A glutamate set in a strand among largely hydrophobic side chains distinguishes this site on an ester cyclase from Sphingobacteriaceae. The binder was a nanobody, and both chains are numbered sequentially.

Target sequence, possibly a single domain: MPDLQFKIDFIVASENQVASRLIFHCTPKAEFKGIPVNGRKVLFAEHVFYKLLDDKISEVSLLIDTDAIRAQISQ

Starting nanobody: QVQLVESGGGLVQAGGSLRLACIASGRFFVIYAVAWFRQAPGKEREFVAAISISGGSTYYGESVKGRFTISRDNAKNTVYLQMNRLKPEDTAVYFCAAVPRDLPGPAHPNNYGFWGQGTQVTVSS

Predicted structure:
């Protein structure tokens, strides 16, 4: 995606876990996560949770706000 | 938030080697992908190298492939750029940059949210 823009909304942490909220503003191609975006520019959040063990990432959990994408393309 | 400080810059003769370090302060360095960019006077900022969050993927600009090696040491919160067979055209200010996500296009400077102040590398002929 040559026009990809994103920002870090926030990062929070505990002793062995990190969570980030990233905001993307980009133009996915025809379909994104089962949603027919068809080249429309969309704004959505991505949440990533990391678990750490011995200063290494041991688990990653990712969620993308697809409801926000659907709402934008139905306008 | 992560703060980045570059070190290891200096004056070196052509054909020589230099090792830059990008030292991160603050928590959570382990979730950051890191890149090096450089800028010579009067030129646009140029992509040099990038390393993924896990360290499993590395990327290089065409002008430095085979001569430079990027690596990371998460225990020291540090990313290194080993620069070998240096040429006068490698003279520039070198910046490290970070983002808490692996990127499909690591060469785009606009994709990085945190930047160091830069360190000068000067290669004499």

All structures and binding effects here were computed, and none is an experimental finding. Each candidate was built on the best design so far, called the reference, and compared with it.

The first candidate was P100I+A107R, in CDR3. P100 had packed against target I8 and I11, while A107 had no steady contact. Relative to the reference, the pair weakened the predicted association. No reliable pose emerged, so the cause stayed unclear.

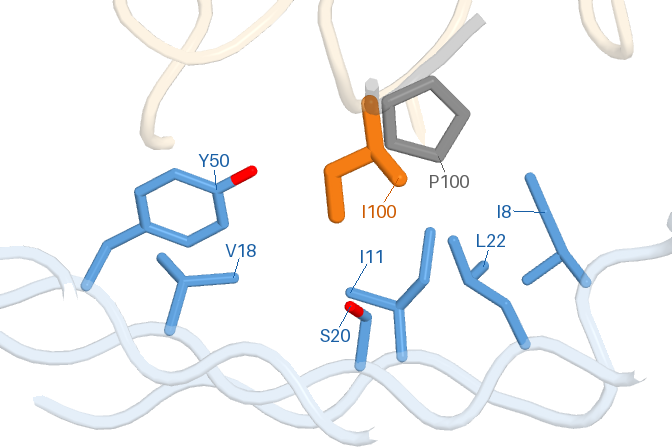
P100I near target I8, I11 and Y50, with the old side chain gray, the new one orange and target residues blue. In every panel, a dashed line is a polar contact in that particular model; the text counts only contacts that most of the models share.

F28Y+Y32R changed CDR1, where F28 lay against target I11, A13 and V18, and Y32 grazed I11. It was flagged as probably looser in the model and could not be placed confidently. Added polarity beside hydrophobic residues may have been costly.

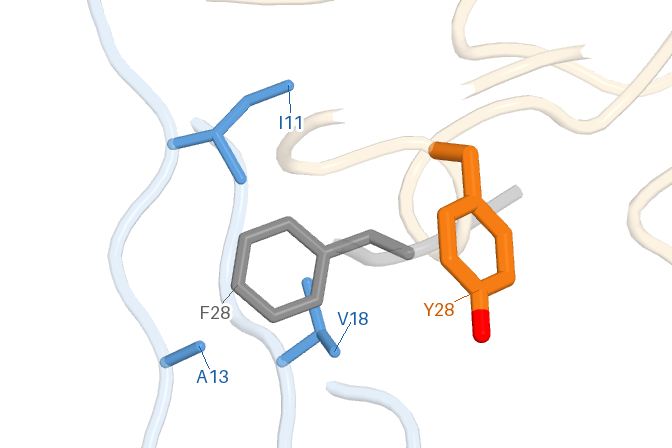
F28Y, overlaid on the earlier pose, with target I11, A13 and V18.

In I31L+N111D, I31 had rested on target V18 and Y50, and N111 had brushed L4 and F6. Benchmarked against the reference, the variant ranked lower for predicted binding. Its pose was uncertain, leaving the altered branching and the new charge both suspect.

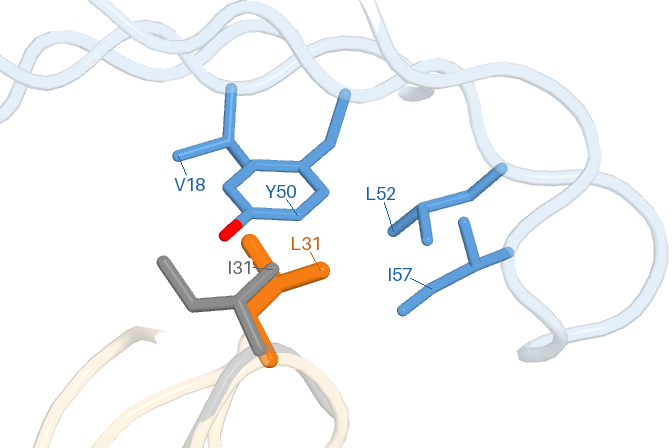
I31L with target V18, Y50, L52 and I57.

R27L+Y32R replaced an arginine hydrogen-bonded to the target's S14 backbone and the tyrosine near I11. The modelled association weakened, with no dependable pose. Leucine's side chain cannot donate that bond, though Y32R could equally have been responsible.

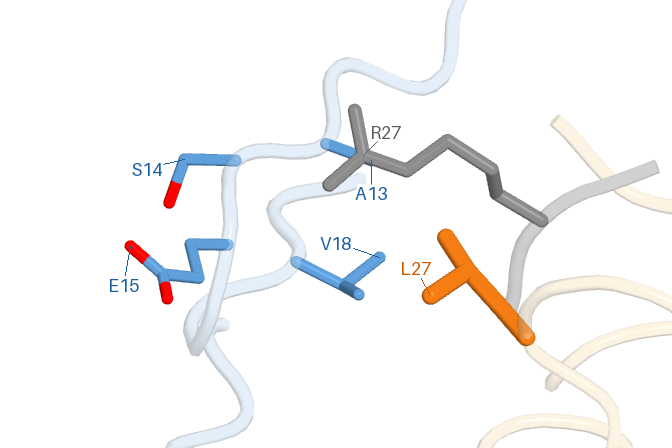
R27L with target A13, S14 and E15.

I31T+Y32W altered the residues touching target V18 and Y50 and, lightly, I11. The prediction was for probably looser binding. No convincing placement showed whether threonine's hydroxyl or tryptophan's bulk mattered.

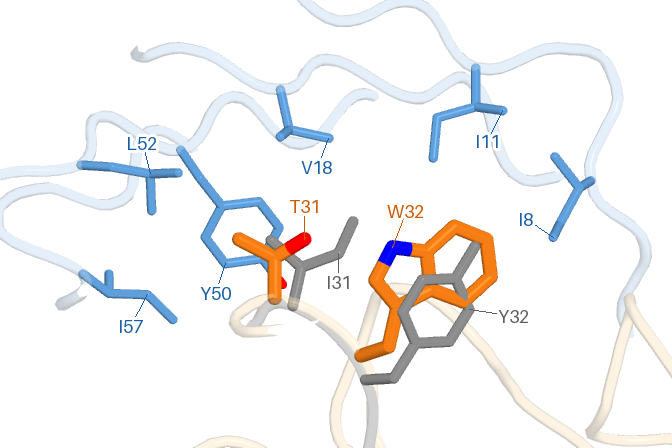
I31T+Y32W with target I11, V18 and Y50.

R27Q+I31H changed the hydrogen-bond donor to target S14 and the residue covering V18 and Y50. It ranked below the reference for computed binding, and its pose was unresolved. Histidine may have suited that hydrophobic patch poorly. The starting design remained the reference.

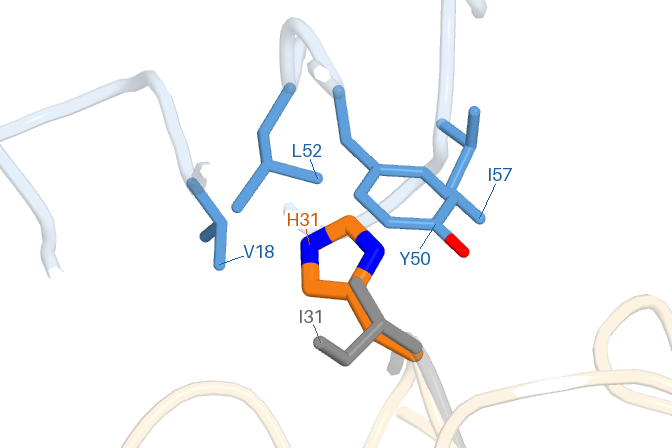
I31H, overlaid on the earlier pose, with target V18, Y50 and L52.

F28H+L103V replaced the ring on target I11, A13 and V18 and a leucine that skimmed F6. Relative to the reference, it strengthened the predicted association and was carried forward. H28 hydrogen-bonded to the target's S14 and E15 backbone and lay against E15, V18 and L52, while V103 settled onto F6. A smaller, polar side chain plausibly suited the loop's edge, but neither replacement was tested alone.

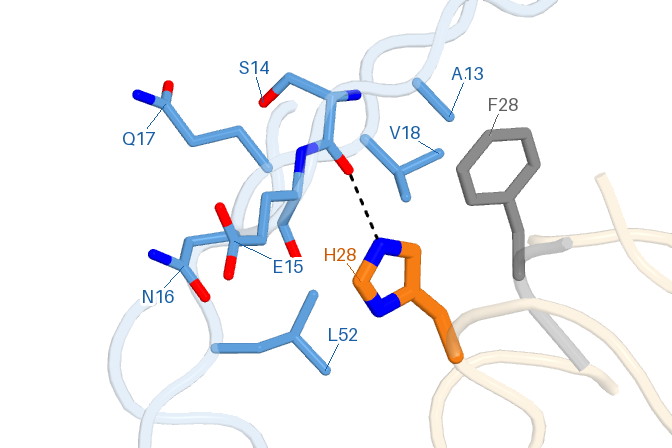
F28H with target S14, E15, V18 and L52.

I31V shortened a side chain that by then touched target V18, Y50, L52 and I57. It was flagged as probably much tighter in the model and became the reference. Valine kept all four partners. Binder R27 reached target E15, P100 reached V18, and P104 gained a backbone hydrogen bond to Q5, although N110 left L4. Losing one carbon while staying hydrophobic may have let both binder loops seat better.

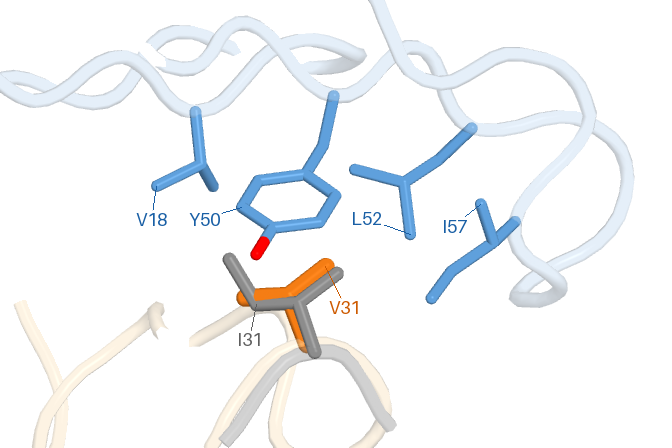
I31V with target V18, Y50, L52 and I57.

In P104A+N111L, P104 had made that bond to target Q5, while N111 had packed on F6 and hydrogen-bonded to its backbone. The variant ranked far below the reference for predicted binding. A104 had no steady contact, and L111 shifted to target L4 and F24. The new packing apparently could not repay two lost hydrogen bonds.

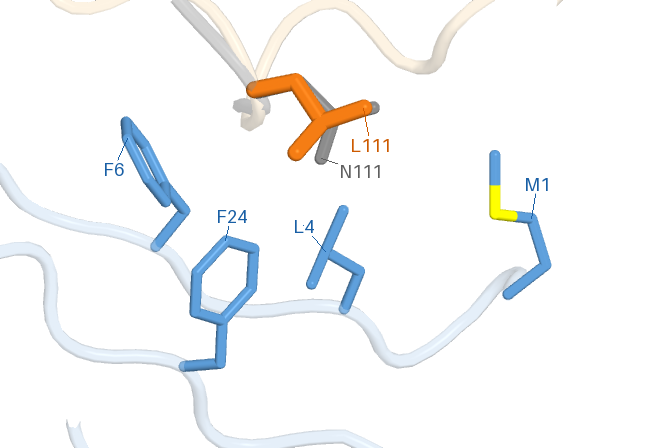
N111L with target L4, F6 and F24, the old binder overlaid on the new pose.

Y112L+F114Y changed a tyrosine grazing target I8 and a phenylalanine resting on I11. The computed association weakened greatly. L112 only brushed target F6, and Y114 covered I8 and I11, which hardly explained the drop. Farther away, binder R27, V31 and E44 lost target E15, L52 and M1, respectively, suggesting a wider shift.

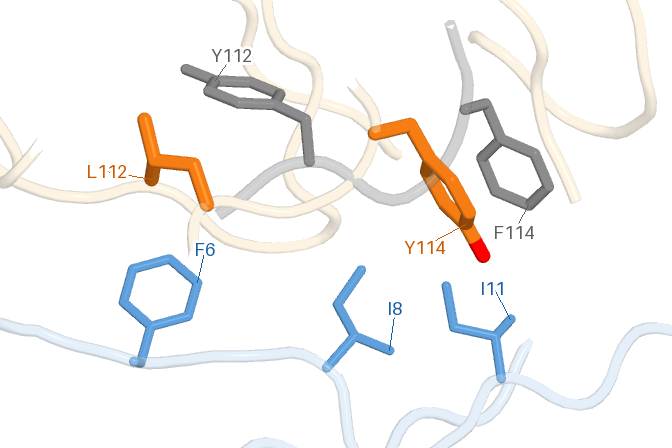
Y112L+F114Y with target F6, I8 and I11.

R101L+V103L restored the original leucine where valine touched target F6, and replaced an arginine that lay on L22 and formed a salt bridge with E46, the strand glutamate. The model flagged it as probably far looser. Both leucines touched target F6, and L101 kept L22, but the salt bridge was gone. Leaving the carboxylate without its partner was a likely cost.

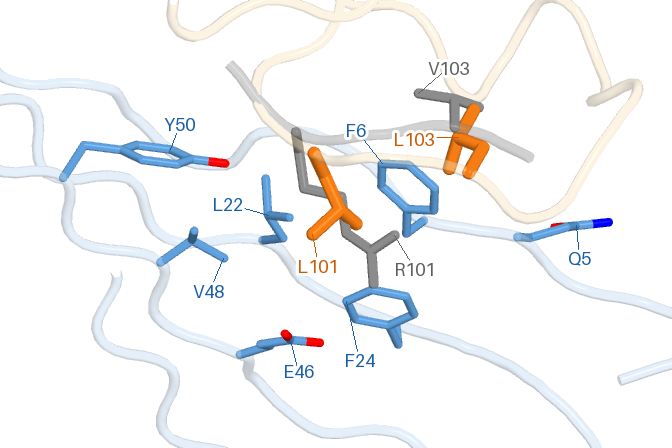
R101L+V103L with target F6, L22 and E46.

V30F+R101Y replaced the same arginine and a valine in slight contact with target L52, D55 and I57. Benchmarked against the reference, it ranked lower for predicted binding. F30 packed against target L52, D55 and K56, but binder V31 lost Y50. Y101 lay among target F6, L22, F24 and V48 and hydrogen-bonded to E46. That neutral bond may have partly substituted for the salt bridge.

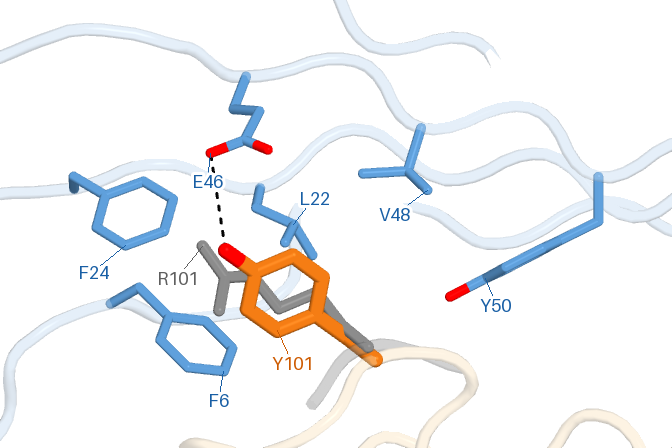
R101Y with target F6, L22, F24 and E46.

In P100I+N111L, the proline had touched target I11 and V18 and made a backbone hydrogen bond to Y50, and the asparagine had bonded to the F6 backbone. The pair greatly weakened the modelled association. I100 packed against target I11, S20 and Y50, and L111 against F6, but both hydrogen bonds disappeared. Proline's rigidity may also have held CDR3 in shape.

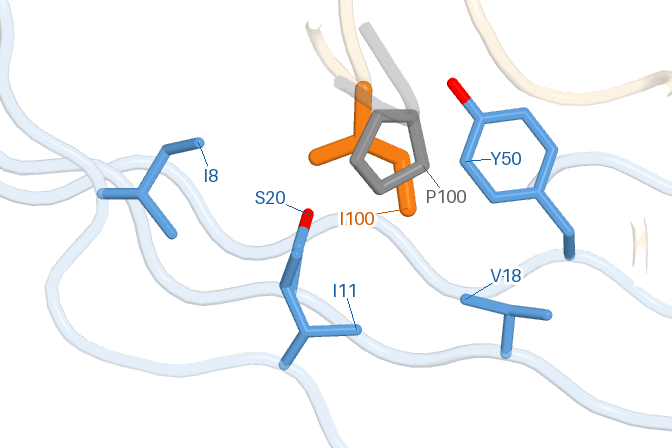
P100I with target I11, S20 and Y50.

H28T+V30A replaced the histidine bonded to the target's S14 and E15 backbone and the valine skimming L52, D55 and I57. It was predicted to be probably tighter and became the reference. T28 gave up those bonds and packed against target N16, V18 and L52, while A30 touched only lightly. Binder R27 gained salt bridges to target E15 and D55, perhaps because smaller neighbours gave it room.

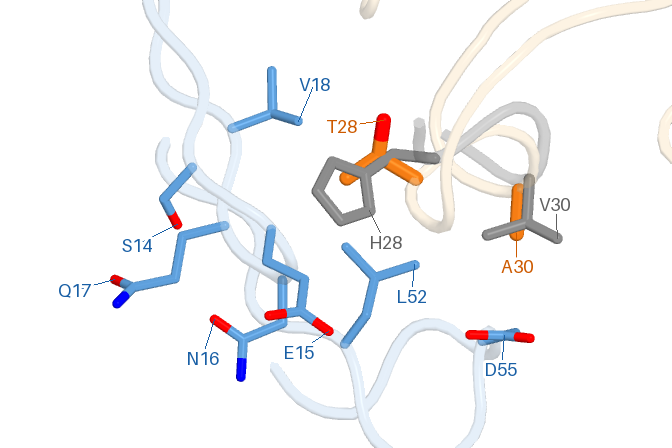
H28T+V30A with target E15, N16, V18, L52 and D55.

R101S+F114I changed the arginine touching target F6, L22 and E46 and the ring on I11. It ranked far below the reference for computed binding. I114 kept target I11, but S101 merely grazed L22 and Y50. Serine's lack of both reach and charge was the likelier cause.

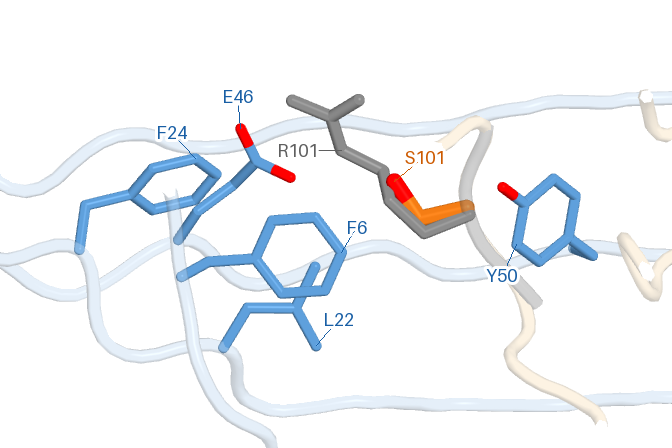
R101S with target F6, L22, E46 and Y50.

N111R replaced an asparagine that packed against target Q5 and F6 and hydrogen-bonded to the backbone of both. Relative to the reference, it greatly weakened the predicted association, and no trustworthy pose remained. A long, charged side chain presumably could not reproduce the compact amide's fit.

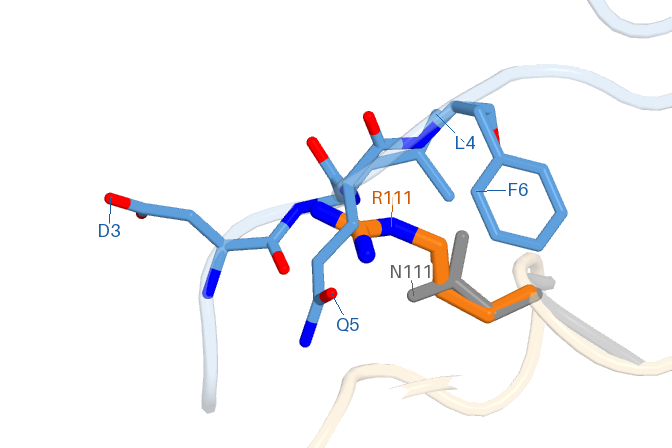
N111R, overlaid on the earlier pose, with target L4, Q5 and F6.

The best design carried F28T+V30A+I31V+L103V. It ranked far above the start for predicted binding, with a confidently modelled interface.

Final nanobody: QVQLVESGGGLVQAGGSLRLACIASGRTFAVYAVAWFRQAPGKEREFVAAISISGGSTYYGESVKGRFTISRDNAKNTVYLQMNRLKPEDTAVYFCAAVPRDVPGPAHPNNYGFWGQGTQVTVSS

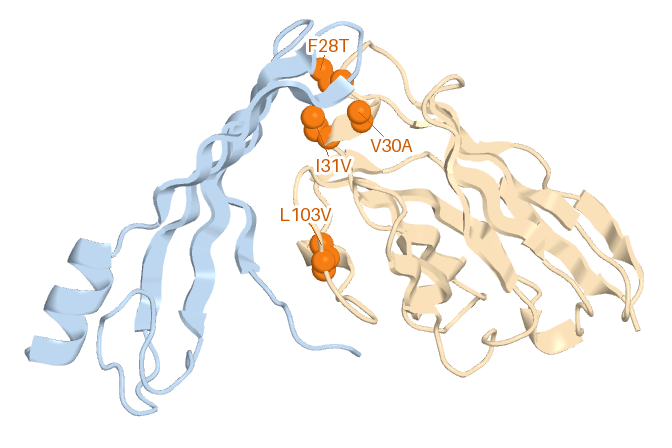
The final complex, with the target pale blue, the binder pale orange and side chains that differ from the start as orange spheres.

The predictions favored a compact CDR1. The clearest preference was valine at binder position 31, against target V18, Y50, L52 and I57. Small residues at 28 and 30 were favored together, with R27 pairing with target E15 and D55. In CDR3, they favored R101 opposite target E46, N111 on the Q5 and F6 backbone, and P100, V103, P104 and F114 retained along the adjoining surface. Most of these CDR3 preferences came from paired replacements, and only N111 was tested alone.

The predictions argued against larger or polar residues at 31, removing the charge at 101, and trading hydrogen bonds at 111 for extra bulk or hydrophobic packing.